Q: The target is a HEPN domain-containing protein from the Microgenomates group, or possibly one domain of it.

Target sequence: MNTYISLSSLAMDLDRVSLGLYRKSYKMADRFTQEALKRKKEIDTRKVKPYVAKLLDDMERSLQSRDYVRKAEDALMYSTLFQNAALKSK

Starting nanobody, numbered sequentially along the chain: QVQLVESGGGLVQAGGSLRLSCAASGITFSSYFMAWYRQDPGKQRALVARILSDGRTAYDDSVKGRFTISRDNAKNTVHLQMNSLKPEDTAVYYCNAHSLSIFRSYWGQGTQVTVSS

Here is the predicted structure of the unmutated complex.
């Protein structure tokens, strides 16, 4: 899988998690949480810089939060960090 | 109307410091995520730093330990303290305000930062 596409797609999934949680569209948020976790598993961590591998782990932990406001804010934060990482991988 | 006005850019030698400021009007500032982005010629804007409504911060890896984002909700301002500047920090820097409630972003006009060797 192309690293740019994987990280950009992850960023989009997390953006939709944030939107879904904020708007209380919990089925949407849950769907995109599962998509984000699936995509994390597909990313070969040997092909990304160490800080990106750490971000992937931190992002996964943040998606376990039961504080939906915090989870939505974290999802947006991780979305923008992964988009940055994607741009650097081109 | 929403208005974000950046200031504090300029020319500085490598190793120097700059402090960027962004004054916001026309928004309920405390409810917005504030950020600084940069843009290199011919490229997309990229996140430099973000400060959430609750004060938590996130930084691009290339600026961690050198740049600090802060906000003053009483003055409707966000700042970027840029220390240990390198020539590769040269870019136009933009203030960004993002609202989760309407899922909308606003942008400033940009301020040029130039770091000479």
């Amino acid at each position: 899988m192309n690293t740019y596409i994987s990280l950009s797609s992850l960023a989009m999934d997390l953006d939709r998690v944030s939107l879904g949680l904020y708007r209380k569209s919990y089925k949407m948020a849950d769907r995109f949480t599962q998509e984000a976790l699936k995509r994390k598993k597909e990313i070969d961590t040997r092909k990304v810089k160490p800080y990106v591998a750490k971000l992937l782990d931190d992002m996964e932990r943040s998606l376990q939060s039961r504080d939906y406001v915090r989870k939505a804010e974290d999802a947006l934060m991780y979305s923008t960090l992964f988009q940055n990482a994607a741009l650097k991988s081109k | 109307q929403v208005q974000l006005v950046e200031s504090g850019g300029g020319l500085v030698q490598a190793g120097g410091s700059l402090r960027l400021s962004c004054a916001a009007s026309g928004i309920t500032f405390s409810s917005y995520f504030m950020a600084w982005y940069r843009q290199d010629p011919g490229k997309q804007r990229a996140l430099v730093a973000r400060i959430l409504s609750d004060g938590r911060t996130a930084y691009d890896d290339s600026v961690k330990g050198r740049f600090t984002i802060s906000r003053d909700n009483a003055k409707n301002t966000v700042h970027l303290q840029m220390n240990s500047l390198k020539p590769e920090d040269t870019a136009v820097y933009y203030c960004n305000a993002h609202s989760l409630s309407i899922f909308r972003s606003y942008w400033g006009q940009g301020t040029q930062v130039t770091v000479s060797s």

A: All structures here, and all judgments of whether binding rises, falls or holds, are computed rather than measured.

Q: Does changing the binder's S to T at position 53 and H to F at position 98 raise predicted binding?

A: It does, and both substitutions are kept. In CDR2, T53 preserves serine's hydrogen bond to target E73. In CDR3, F98 lies against target L76 as histidine did, and its nonpolar ring may suit leucine better. Binder R50 also gains a hydrogen bond to target T80. Neither substitution can be credited alone.

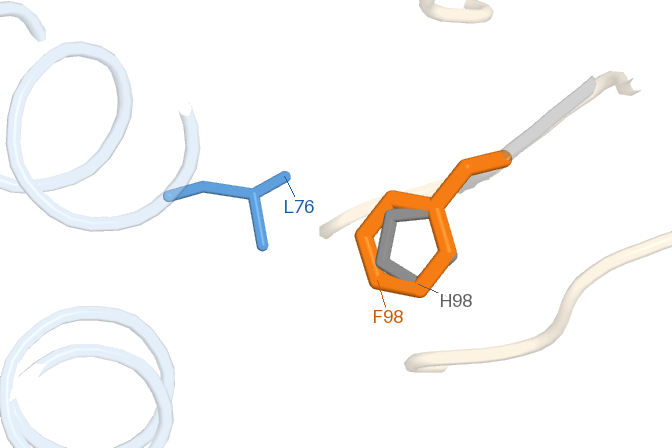
H to F at binder position 98 beside target L76, with the old side chain gray, the new one orange and target residues blue. Throughout, dashed lines are the polar contacts of just the one model drawn; the text follows the consensus of the predictions, so the two can differ.

Q: I need a binder at least as good as the best design so far. Does F to P at position 33 with S to A at position 101 clear that bar?

A: Yes, it is predicted to surpass it by far, and both carry forward. In CDR1, P33 keeps phenylalanine's contact with target L76 but leaves E73. In CDR3, position 101 trades contact with target Y22 for a backbone hydrogen bond to R23. Binder L52 and T53 now rest against target E73, with T53 adding a backbone hydrogen bond, so the smaller proline may make room for CDR2. This comes despite losing the links from binder R50 to target T80 and binder R56 to target E73.

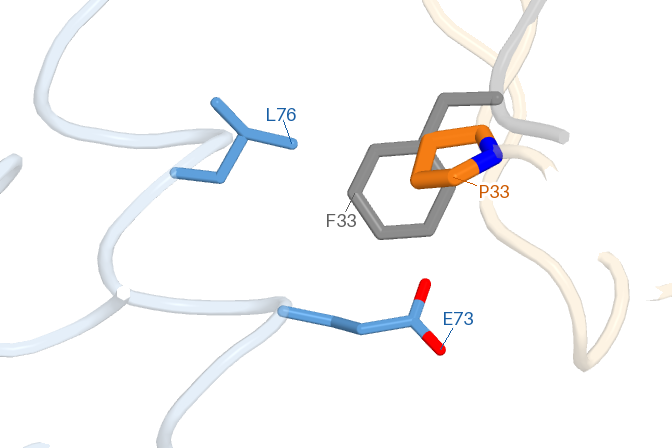
F to P at binder position 33, with target E73 and L76.

Q: Is the variant with L to F at position 52 and A to Y at position 101 stronger or weaker than the best design so far?

A: Far weaker, by prediction. F52 extends beyond target E73 to M77, while binder T53 loses its packing and backbone bond to E73. Y101 only grazes target R23, without alanine's backbone bond. Either bulky ring could be disturbing its loop's fit.

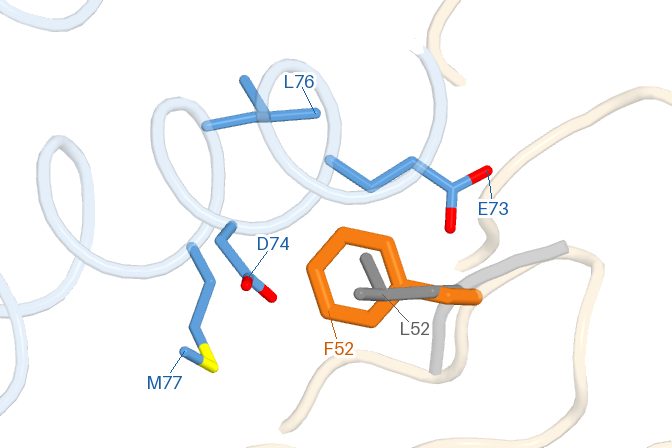
L to F at binder position 52, with target E73, D74, L76 and M77.

Q: Does R to G at position 50 with A to G at position 58 raise binding?

A: It doesn't; predicted binding is about flat, so neither is adopted. These CDR2 side chains lay against target L76 and M77 respectively, whereas both glycines merely brush M77. The lost contacts seem dispensable.

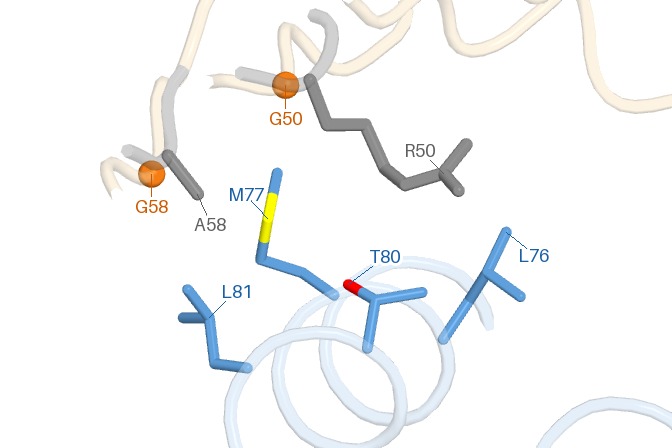
R to G at binder position 50 and A to G at 58, with target L76, M77, T80 and L81.

Q: Does R to Q at position 50 with L to A at position 52 at least equal the best design so far?

A: Yes, it roughly matches it in the predictions, without replacing it. Q50 leaves target L76, settles against M77, and hydrogen-bonds to the M77 backbone and to T80. A52 largely gives up leucine's contact with target E73, and binder P33 comes off target L76. The new bonds may offset the lost packing.

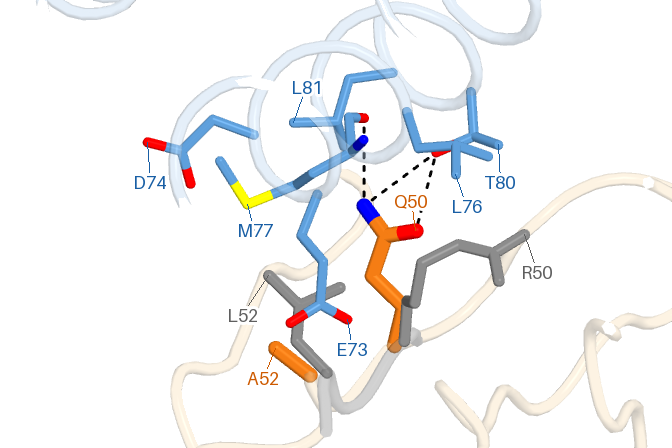
R to Q at binder position 50 and L to A at 52, with target E73, M77, T80 and nearby residues.

Q: Which describes P to I at position 33 with L to E at position 52: a stronger binder or a weaker one?

A: A much weaker one, as modelled, with no reliable bound arrangement to inspect. P33 sat against target L76 and L52 against target E73. A glutamate at 52 could repel E73, though isoleucine may also fit poorly.

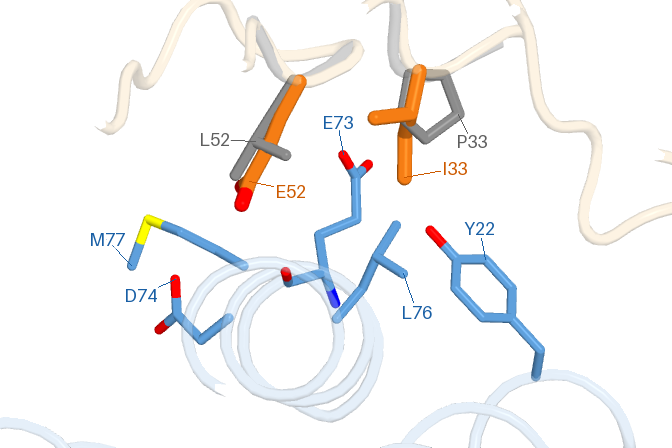
P to I at binder position 33 and L to E at 52, overlaid on the earlier design's pose near target E73, L76 and M77.

Q: Say whether P to K at position 33 with F to A at position 98 improves binding.

A: It doesn't; predicted binding drops steeply, and the binder's placement becomes uncertain. Both original residues covered target L76. Swapping one for a charged side chain and shrinking the other plausibly strips that leucine of its nonpolar partners.

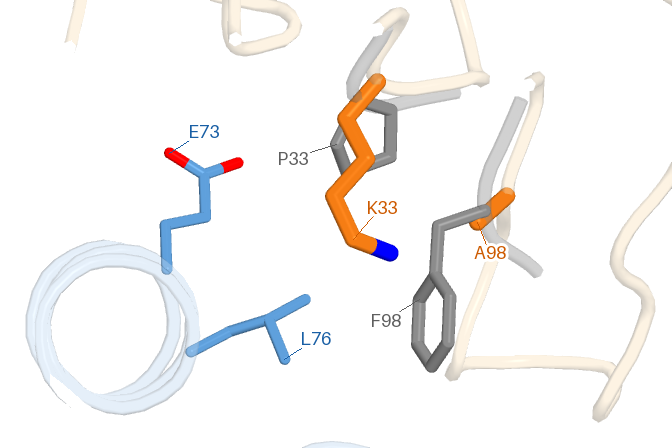
P to K at binder position 33 and F to A at 98, with target E73 and L76.

Q: Does R to G at position 56 with Y to N at position 59 hold up against the best design so far?

A: No, it is predicted to fall far short. In CDR2, R56 formed a salt bridge with target D74 and lay against target R70 despite their like charges. Glycine makes no lasting contact. Position 59 hardly reaches target L81 before or after, so the arginine is the likelier loss.

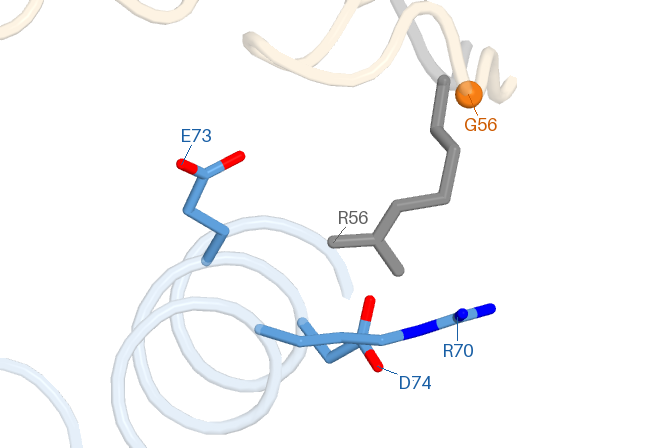
R to G at binder position 56, with target R70, E73 and D74.

Q: Is R to Q at position 56 with F to H at position 103 a stronger binder or a weaker one?

A: The predictions make it far weaker. Q56 hydrogen-bonds to target D74 but cannot form a salt bridge, and it leaves R70. In CDR3, H103 retains phenylalanine's contacts with target D15 and L19 and adds a hydrogen bond to D15. These neutral bonds apparently cannot make up for what is removed.

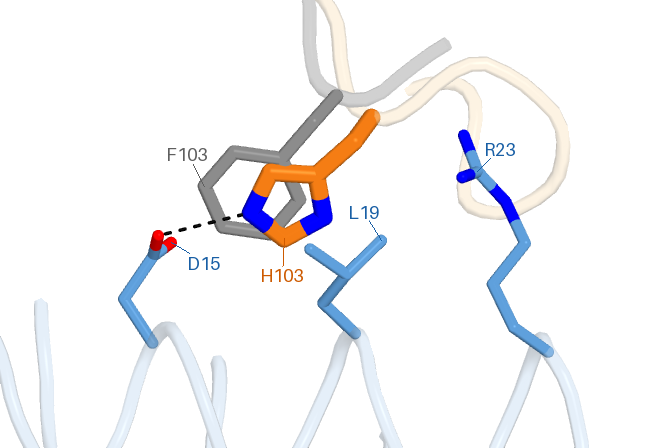
F to H at binder position 103, with target D15, L19 and R23.

Q: Does T to K at position 53 with T to S at position 57 raise binding?

A: It doesn't; it lowers predicted binding. K53 still touches target E73, but a salt bridge replaces threonine's hydrogen bonds, including the backbone one. Position 57 loses a marginal contact with target M77. Although binder R56 also gains a salt bridge to target E73, close hydrogen bonding may suit this glutamate better than added charge.

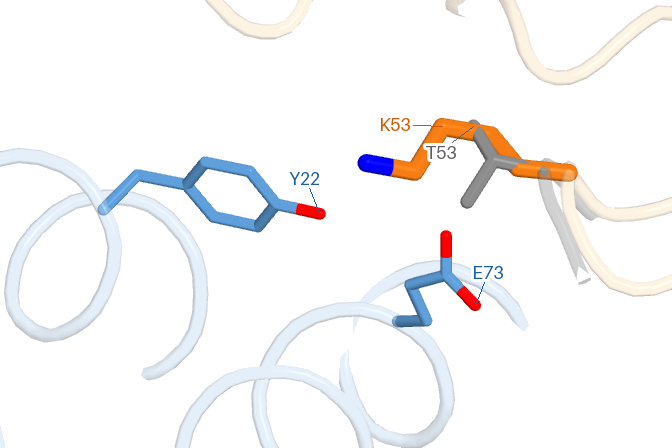
T to K at binder position 53, with target Y22 and E73.

Q: Is L to F at position 52 with L to Y at position 100 at least as good as the best design so far?

A: No, it falls short in the predictions. In CDR3, Y100 keeps leucine's contact with target Y22, reaches L76, and hydrogen-bonds to S18 and the A72 backbone. But F52 again extends to target M77, binder T53 again loses its backbone bond to target E73, and binder P33 leaves target L76. The recurrence points toward F52, leaving tyrosine's own effect unresolved.

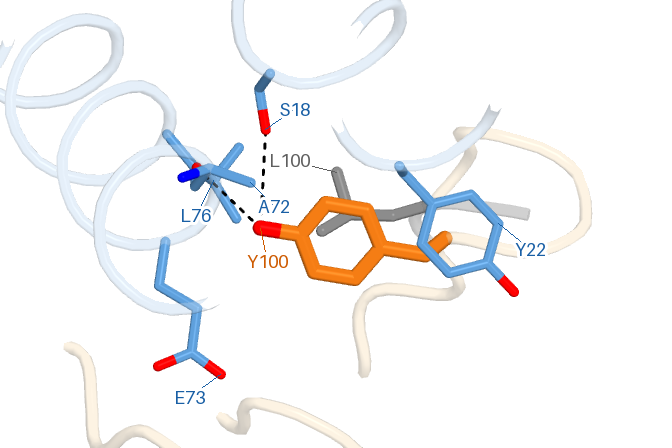
L to Y at binder position 100, with target S18, Y22, A72, E73 and L76.

Q: Which is T to N at position 53 with R to G at position 56, stronger or weaker?

A: Much weaker, as computed, and no dependable pose emerges. T53 held target E73, while R56 held target D74 and touched R70. Altering both may undo CDR2's grip on this acidic patch.

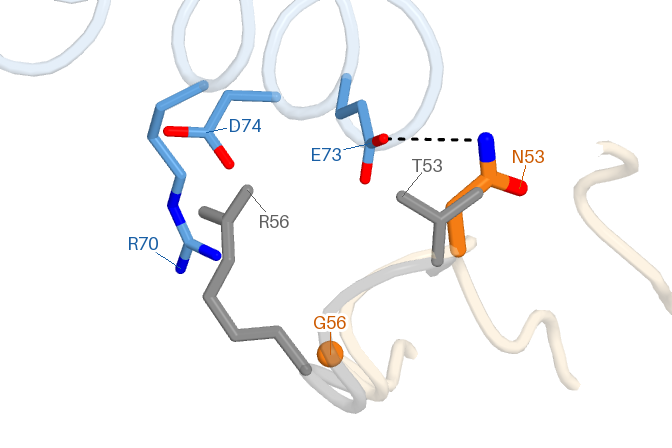
T to N at binder position 53 and R to G at 56, with target R70, E73 and D74.

Q: Say whether L to I at position 52 with R to K at position 56 raises binding.

A: It doesn't; predicted binding falls sharply. I52 keeps contact with target E73 and adds M77. K56 preserves the salt bridge to target D74 but moves from R70 to M77. Arginine's broad, flat tip may matter beyond its charge, or isoleucine's branching may fit badly. The contacts don't settle it.

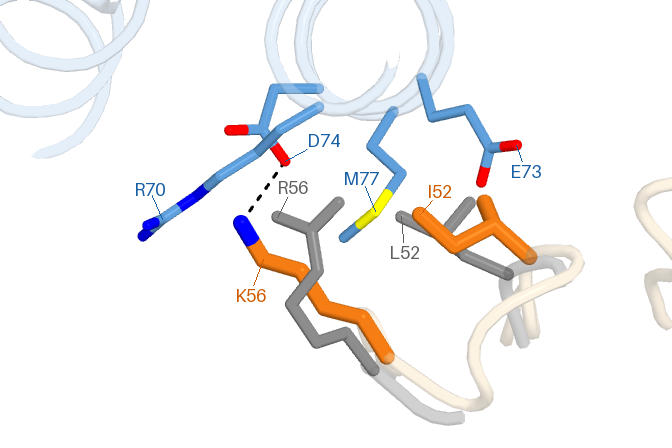
L to I at binder position 52 and R to K at 56, with target R70, E73, D74 and M77.

Q: Does R to I at position 56 with F to N at position 98 measure up to the best design so far?

A: No, it is expected to bind far worse, and its position on the target is unresolved. Isoleucine cannot replace arginine's charge pairing with target D74, and polar asparagine is probably a poor partner for target L76.

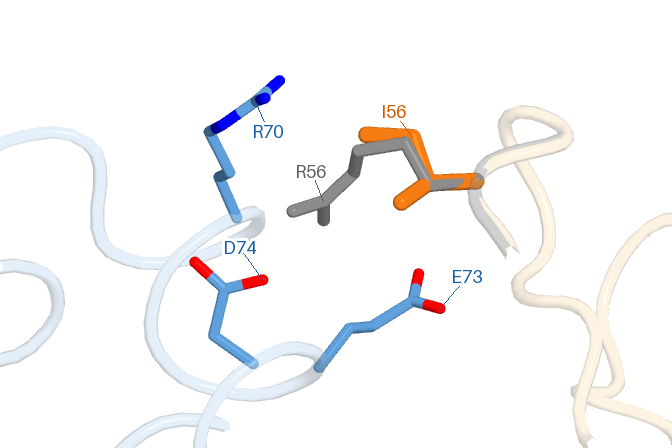
R to I at binder position 56, overlaid on the earlier design's pose with target R70, E73 and D74.

Q: Is R to T at position 56 with F to I at position 98 stronger or weaker?

A: Far weaker, by prediction. The short T56 scarcely reaches target R70 and loses the salt bridge to D74. I98 still lies against target L76, now joined by binder L100. With that leucine covered, the missing arginine is the likelier cause.

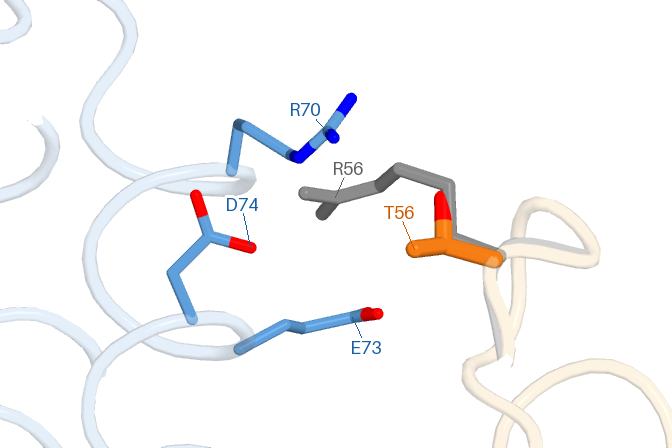
R to T at binder position 56, with target R70, E73 and D74.

Q: Does L to H at position 52 with D to Q at position 54 raise binding?

A: It doesn't; it lowers predicted binding greatly. H52 spans target E73 and M77, as phenylalanine did. Binder T53 loses its packing and backbone bond to target E73, and binder P33 leaves target L76. Q54 gives up only a faint contact with target R70, so a ring at 52 again looks disruptive.

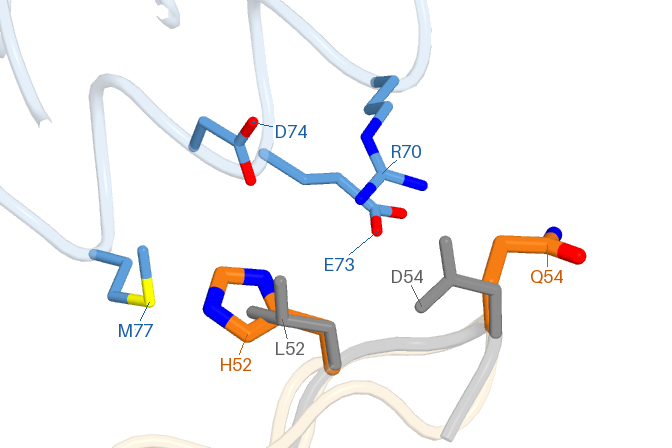
L to H at binder position 52 and D to Q at 54, with target R70, E73, D74 and M77.

Q: Which design is best overall?

A: The second variant, predicted to bind far better than the start, with a confidently modelled interface. It carries F to P at position 33, S to T at 53, H to F at 98 and S to A at 101.

Final sequence: QVQLVESGGGLVQAGGSLRLSCAASGITFSSYPMAWYRQDPGKQRALVARILTDGRTAYDDSVKGRFTISRDNAKNTVHLQMNSLKPEDTAVYYCNAFSLAIFRSYWGQGTQVTVSS

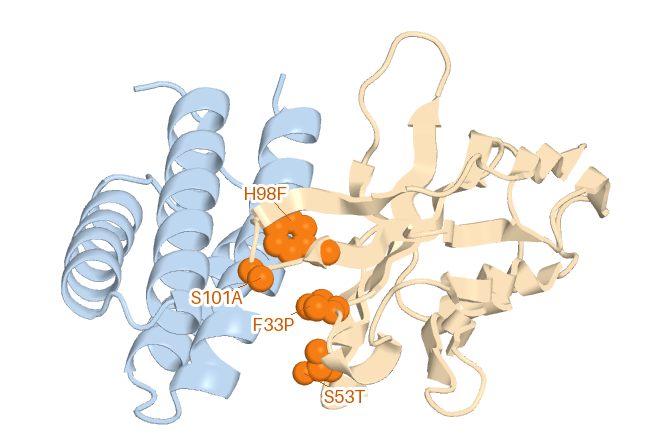
The final complex, with the target pale blue, the binder pale orange and side chains that differ from the start as orange spheres.

Q: What does this target want from a binder?

A: The predictions favor nonpolar cover for target L76, from a compact P33 and an aromatic F98. At the target's acidic patch, they favor T53 hydrogen-bonding to E73, L52 alongside, and R56 pairing with D74 while resting on R70. Every variant lacking that arginine fares far worse, even with lysine, though each carries a second substitution.

In CDR3, the favored design has a small A101 whose backbone bonds to target R23, L100 on target Y22, and F103 on target D15 and L19. The framework contacts go untested: L47 meets target T80, L81 and N84, D60 engages target N84 and K88, and D61 touches target Y51. Binder positions 50 and 58 appear tolerant.

The predictions argue against rings or an acid at binder position 52, lysine at 33 or 53, and small or polar residues at 98, though all these are inferences from paired changes. Above all, they favor preserving CDR2's fit on target E73 and D74 over adding contacts elsewhere.